Student: How can a binder suit a site that mixes greasy and aromatic side chains with charges of both signs? The target is general stress protein 26 from Mucilaginibacter: MTKEFLYNFIKQHRLAVISTTSKKNKPEAALIGFAVSEELEIVFDTVKTSRKYQNLLHNPNVAIVIGWDNETTVQYEGIATELSGDDAGRYKEIYFSVYPDGRERAVTWPHIVHFKVIPKWIRYSNFNEPVVVEELTGPF

The starting design is a 70-residue minibinder: SEEEAELERLVRRAERLAESELERAAESDDEDKEDRMALIRNILRSIRRSARRGDRDSVLALLNELASLF

Predicted structure:
């Protein structure tokens, strides 16, 4: 399984489930709209009042599920970082290419925030014949 | 179509939820209530706009963000 193959699969999806960890070590899951970079980074926006934002301030480790149709799914683990600084614009444009209305949200919504997730482990599972279960741990 | 009817139903549910929360926020003493009310209104506007385009994925993601304000 190549990085390019995995990128092409993930980018066919616009929704994922992200799991974050509360201060009390409880898993908390939420639906996110996302985009993926060619480096397999996940980009999404949210609001600072969300539980996922508060959890990420204390624990940047996330688990993400991408895709659940056609007996195929991706499990994804990574480190979430709030977008800021020199390259934030590049990642925001990747996100806006999937969610164009996100451009307006970025300037009009109070408490809007953008994250990128840097992948650390990814598993692609396809249970059609022949069955494929493959992992990527880097380099990304 | 059935997909259009589903999106319209989702929008009406979001409108009821947002109206209820706007009333609660308006009656509160919270220091951030104006920002909270503005965000609720902005999210609802985005939901309506996405639904008019038939963008179900955007509607679902925005509904999740709306729910996070409660």
């Amino acid at each position: 399984m190549t990085k390019e193959f995995l990128y092409n699969f993930i980018k066919q999806h616009r929704l994922a489930v992200i799991s974050t960890t509360s201060k009390k070590n409880k898993p908390e899951a939420a639906l996110i709209g996302f985009a993926v970079s060619e480096e397999l980074e996940i980009v999404f926006d949210t609001v600072k009042t969300s539980r996922k934002y508060q959890n990420l301030l204390h624990n940047p480790n996330v688990a993400i599920v991408i895709g659940w149709d056609n007996e195929t799914t991706v499990q994804y683990e990574g480190i979430a970082t709030e977008l800021s600084g020199d390259d934030a614009g590049r990642y925001k444009e990747i996100y806006f290419s999937v969610y164009p209305d996100g451009r307006e949200r970025a300037v009009t919504w109070p408490h809007i925030v953008h994250f990128k997730v840097i992948p650390k482990w990814i598993r692609y599972s396809n249970f059609n014949e022949p069955v494929v279960v493959e992992e990527l741990t880097g380099p990304f | 179509s059935e997909e259009e009817a589903e999106l319209e139903r989702l929008v009406r549910r979001a409108e009821r939820l947002a109206e209820s929360e706007l009333e609660r926020a308006a009656e509160s003493d919270d220091e951030d209530k104006e920002d909270r009310m503005a965000l609720i209104r902005n999210i609802l506007r985005s939901i309506r706009r996405s639904a008019r385009r038939g963008d179900r994925d955007s509607v679902l993601a925005l509904l999740n963000e709306l729910a996070s304000l409660f």

Tutor: It faces the site with its second and third helices. All structures and outcomes we discuss are computed, not measured.

Student: With alanine in place of Ile43 and phenylalanine in place of Asn64, does the binder become less sticky?

Tutor: Yes, it is predicted to be less sticky, so the start remains the incumbent, our best so far. Ala43 still touches target Trp109, but Phe64 loses asparagine's hydrogen bond to the backbone of target Leu31. Either that or alanine's smaller surface could be responsible.

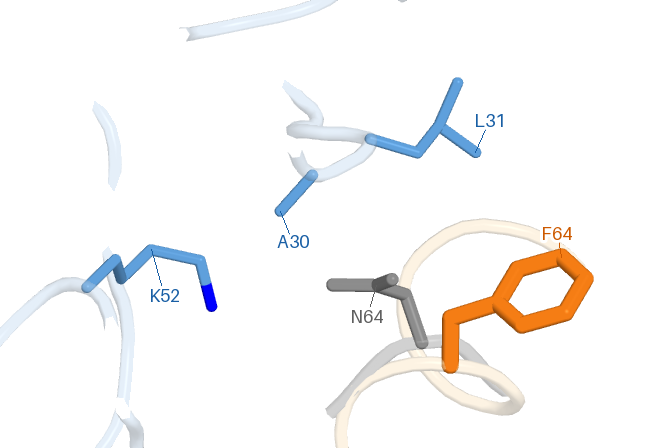
Phenylalanine (orange) in place of Asn64 (gray), with target Ala30, Leu31 and Lys52 (blue). Here and below, any dashes link polar atoms that lie close in one sampled model; a bond that most other predictions lack is treated as absent in the text.

Student: How do tyrosine in place of Ile43 and proline in place of Asp55 affect the favourability of binding?

Tutor: It goes down in the prediction. Tyr43 reaches target Arg105 as well as Trp109, but binder positions 55 and 57 both lose their salt bridges to target Arg14, which may outweigh that gain.

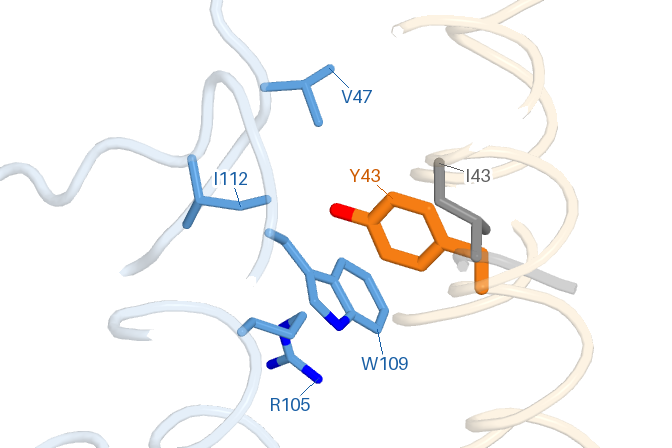
Tyrosine in place of Ile43, with target Arg105 and Trp109.

Student: Do phenylalanine in place of Arg49 and histidine in place of Arg53 undermine what the incumbent does well?

Tutor: Yes, they badly undermine predicted binding. Both arginines pair with target Asp101, and Arg49 also with target Glu104. Losing both charges plausibly hurts, but the variant cannot be placed reliably, so its contacts are unknown.

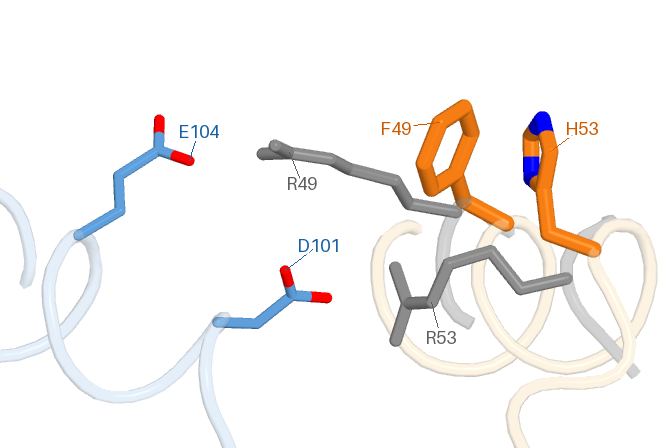
Phenylalanine and histidine in place of Arg49 and Arg53, laid onto the earlier pose, with target Asp101 and Glu104.

Student: Is the variant with arginine in place of Asn42 and isoleucine in place of Leu69 an improvement?

Tutor: No, modelled binding is neither better nor worse. Arg42 rests against target Thr108 and Trp109, perhaps offsetting the lost hydrogen bond to the Thr108 backbone. Either side chain at 69 only grazes the target.

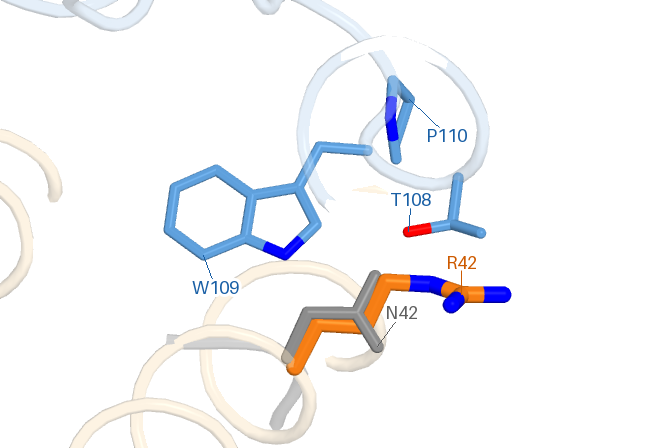
Arginine in place of Asn42, with target Thr108 and Trp109.

Student: Do lysine in place of Arg49 and methionine in place of Leu62 give better affinity?

Tutor: Yes, better predicted affinity, and both are carried forward. Lys49 keeps the salt bridge to target Glu104, though those to target Asp101 go. Met62, like leucine, lies against target Arg105 and Trp109, and that tryptophan gains hydrogen bonds with binder Ser46 and the Asn42 backbone. Flexible methionine may let the helices settle better, but neither mutation is tested alone.

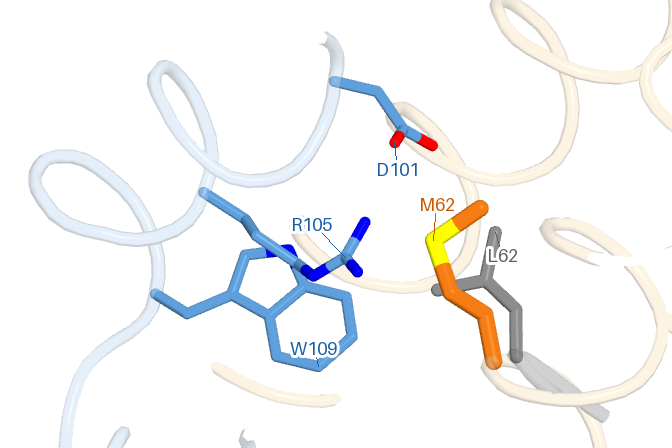
Methionine in place of Leu62, with target Arg105 and Trp109.

Student: With tyrosine in place of Asp57 and tryptophan in place of Met62, is the binder less sticky?

Tutor: Yes, far less sticky, by prediction. Tyr57 gives up the salt bridge to target Arg14. Trp62 reaches further, to target Asp45, Val47 and Ile112, but the hydrogen bonds to target Trp109 vanish, suggesting its bulk disturbs the fit.

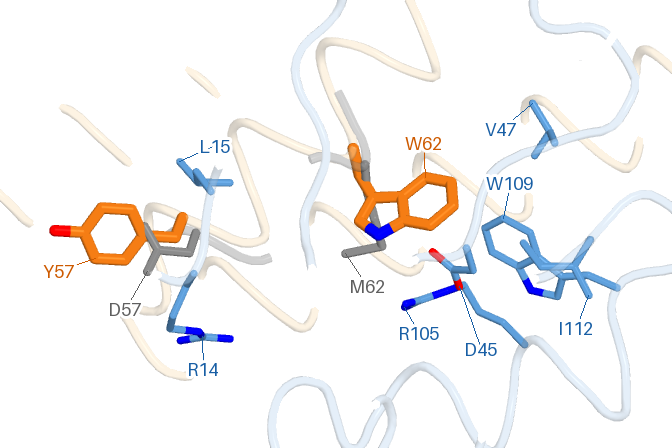
Tyrosine and tryptophan in place of Asp57 and Met62, with target Arg14, Val47 and Trp109.

Student: How does favourability respond to methionine in place of Ile43 and glutamine in place of Phe70?

Tutor: Computed favourability goes up, making this variant the incumbent. Met43 keeps contact with target Trp109 and adds target Val47, as suits a longer nonpolar chain. Position 70 makes no lasting contact either way, so Met43 is the likelier cause, though unproven.

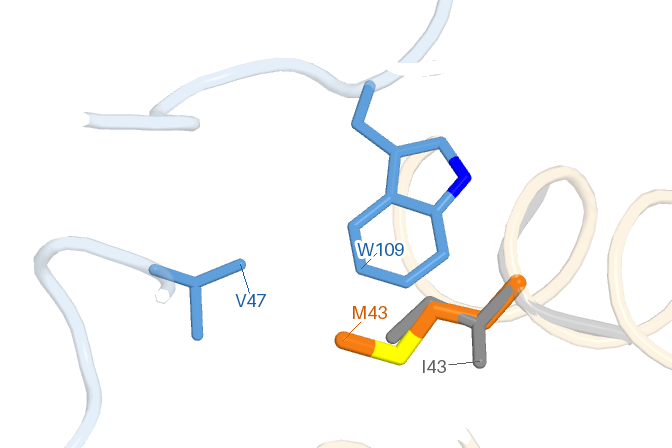
Methionine in place of Ile43, with target Val47 and Trp109.

Student: Do serine in place of Asp35 and lysine in place of Arg48 undermine the incumbent?

Tutor: No, the variant is expected to keep pace, and the incumbent stays. Ser35 adds a hydrogen bond to target His111 without evident benefit, while position 48 never steadily engages the target.

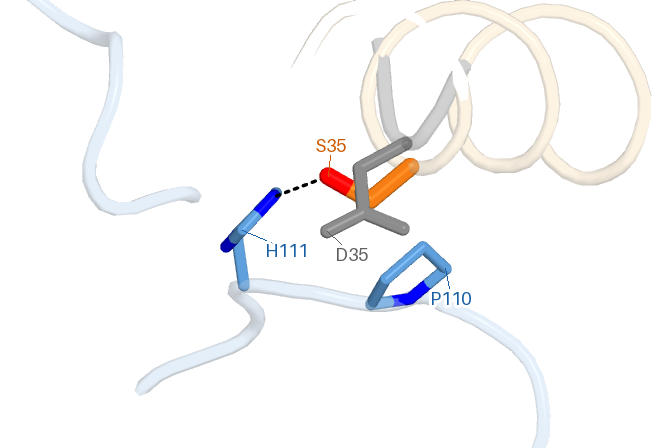
Serine in place of Asp35, with target Pro110 and His111.

Student: Do glutamate in place of Arg16 and glutamate in place of Ser68 improve binding?

Tutor: No, it is predicted to be neither better nor worse. Glu68 sits more fully against target Ser50 and hydrogen-bonds to the backbone of target Arg51, perhaps only repaying the cost of shedding water. Position 16 stays outside the interface.

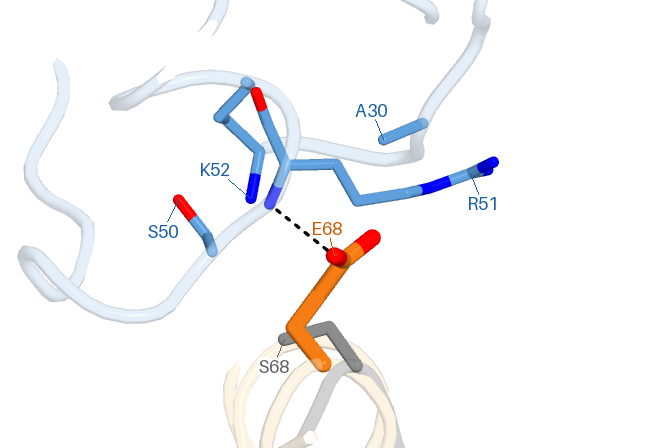
Glutamate in place of Ser68, with target Ser50 and Arg51.

Student: Is affinity better with glutamate in place of Ala38 and isoleucine in place of Leu69?

Tutor: No, computed affinity is about equal. Glu38 leans on target Pro110, which alanine only brushes, and position 69 still skims target Thr49. Both seem peripheral.

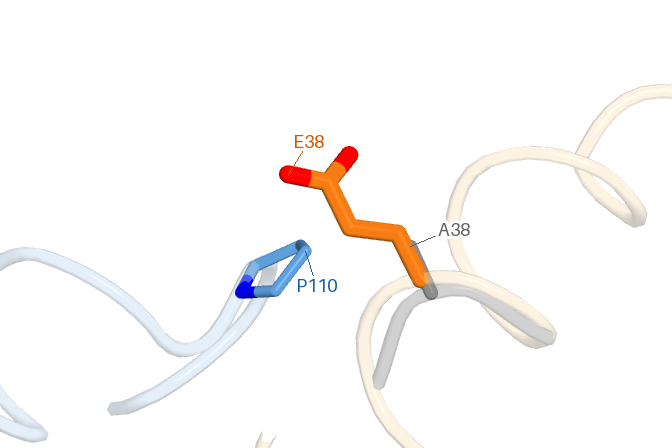
Glutamate in place of Ala38, with target Pro110.

Student: With glycine in place of Asp29 and leucine in place of Met62, does the binder become less sticky?

Tutor: Yes, much less sticky in the model. Leu62 still meets target Arg105 and Trp109, but binder Asn42 and Ser46 lose their hydrogen bonds to that tryptophan. This supports a role for methionine, though Gly29, outside the interface, might also loosen its loop.

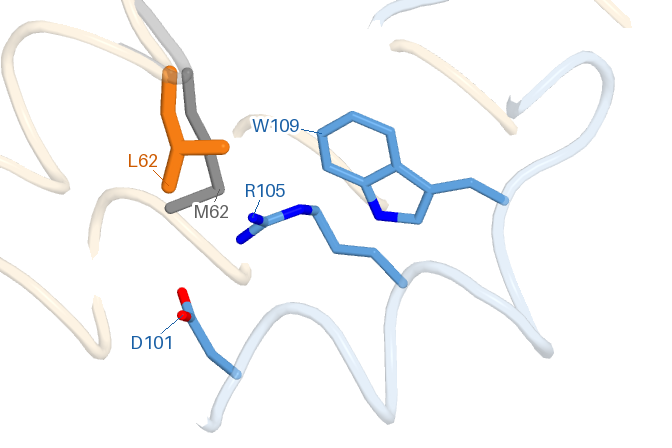
Leucine in place of Met62, with target Arg105 and Trp109.

Student: What do threonine in place of Ser58 and histidine in place of Asn64 do to favourability?

Tutor: Predicted favourability drops steeply. Thr58 stays against target Tyr99 but loses serine's hydrogen bond to target Asp101, and His64 loses the bond to the backbone of target Leu31. Both replacements are polar, so geometry probably matters.

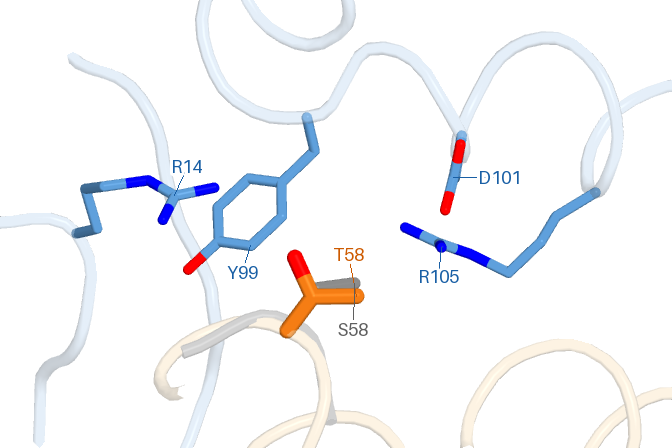
Threonine in place of Ser58, with target Tyr99 and Asp101.

Student: Do glycine in place of Ala38 and valine in place of Ser58 undermine the incumbent?

Tutor: Yes, modelled binding suffers greatly. Val58 touches target Tyr99 but has no hydroxyl for target Asp101, and binder Asn42 loses its hydrogen bonds to the target. Valine, branched like threonine, may fit poorly, while glycine may weaken the second helix.

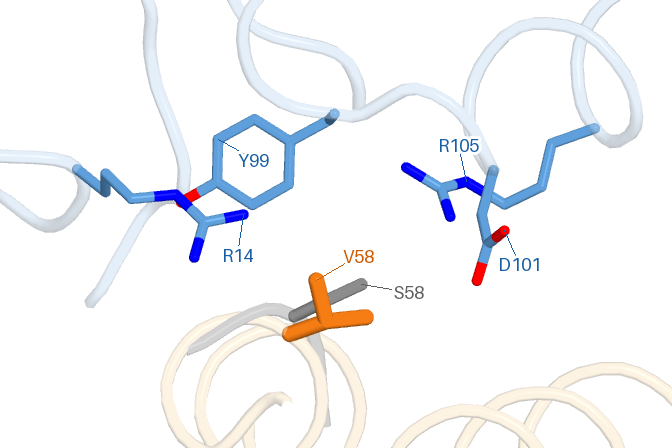
Valine in place of Ser58, with target Tyr99 and Asp101.

Student: Are alanine in place of Asn42 and lysine in place of Arg53 an improvement?

Tutor: No, expected binding is about the same. Ala42 touches target Trp109 without asparagine's hydrogen bonds, so those appear dispensable. Lys53 loses only a glancing contact with target Asp101.

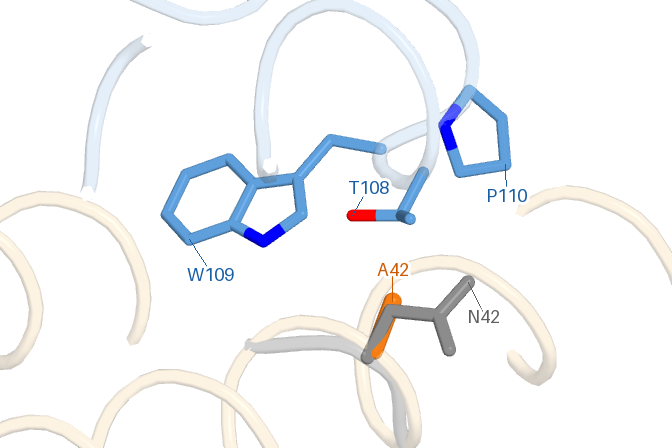
Alanine in place of Asn42, with target Thr108 and Trp109.

Student: Do glutamine in place of Asp57 and leucine in place of Met62 give better affinity?

Tutor: No, poorer predicted affinity. Gln57 keeps target Leu15 but loses the salt bridge to target Arg14. Leu62 retains methionine's partners, yet binder Ser46 no longer nestles against target Trp109. The contacts don't clearly explain why this setback is milder than the one with Gly29 and Leu62.

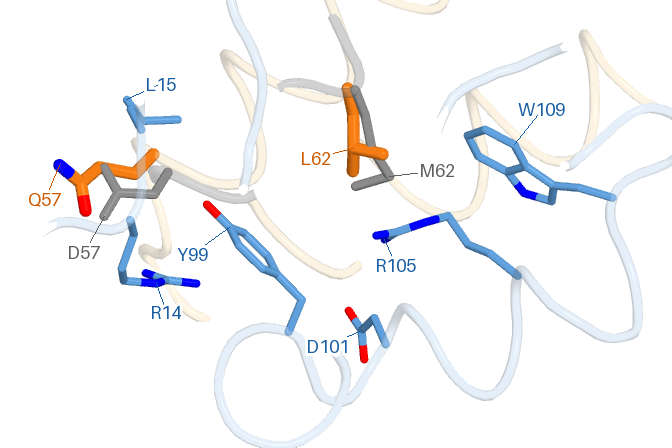
Glutamine and leucine in place of Asp57 and Met62, with target Arg14, Leu15, Arg105 and Trp109.

Student: With alanine in place of Leu60 and lysine in place of Glu65, is the binder less sticky?

Tutor: Yes, it is predicted to be far less sticky. Glu65 hydrogen-bonds to target Thr46 and pairs with target Lys52. Lys65 pairs with target Asp45 instead, but sits near the like charge of target Arg105. Position 60 makes little contact either way, so charge reversal is the likelier cause.

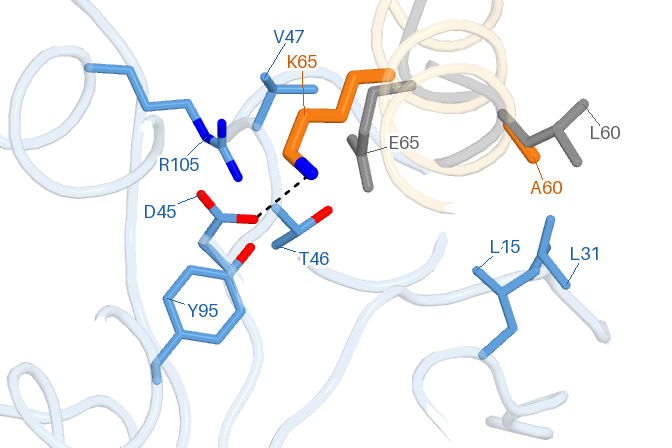
Alanine and lysine in place of Leu60 and Glu65, with target Leu31, Asp45, Thr46 and Arg105.

Student: Which design comes out best?

Tutor: The one carrying Met43, Lys49, Met62 and Gln70. It is predicted to bind far better than the start, with a confidently modelled interface: SEEEAELERLVRRAERLAESELERAAESDDEDKEDRMALIRNMLRSIRKSARRGDRDSVLAMLNELASLQ

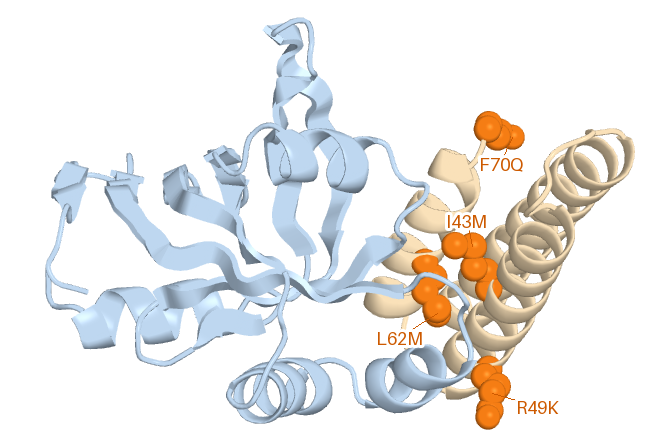
The final complex, with the target pale blue, the binder pale orange and the changed side chains as orange spheres.

Student: So what does this target want from a binder?

Tutor: The predictions favour flexible nonpolar side chains around target Trp109, namely binder Met43 and Met62 alongside Leu39, with Ser46 supplying a hydrogen bond. Around these they favour matched charges: binder Asp55 and Asp57 for target Arg14, binder Glu65 for target Lys52, and binder Lys49 for target Glu104. Compact polar groups complete the fit, binder Ser58 for target Asp101 and binder Asn64 for the backbone of target Leu31.

The mutations come in pairs, so each lesson is an inference. Still, the predictions argue against leucine or tryptophan at binder position 62, branching at 58, rings at 64, and removing or reversing those charges. Extra contacts at 35, 38 and 68 bring no predicted gain.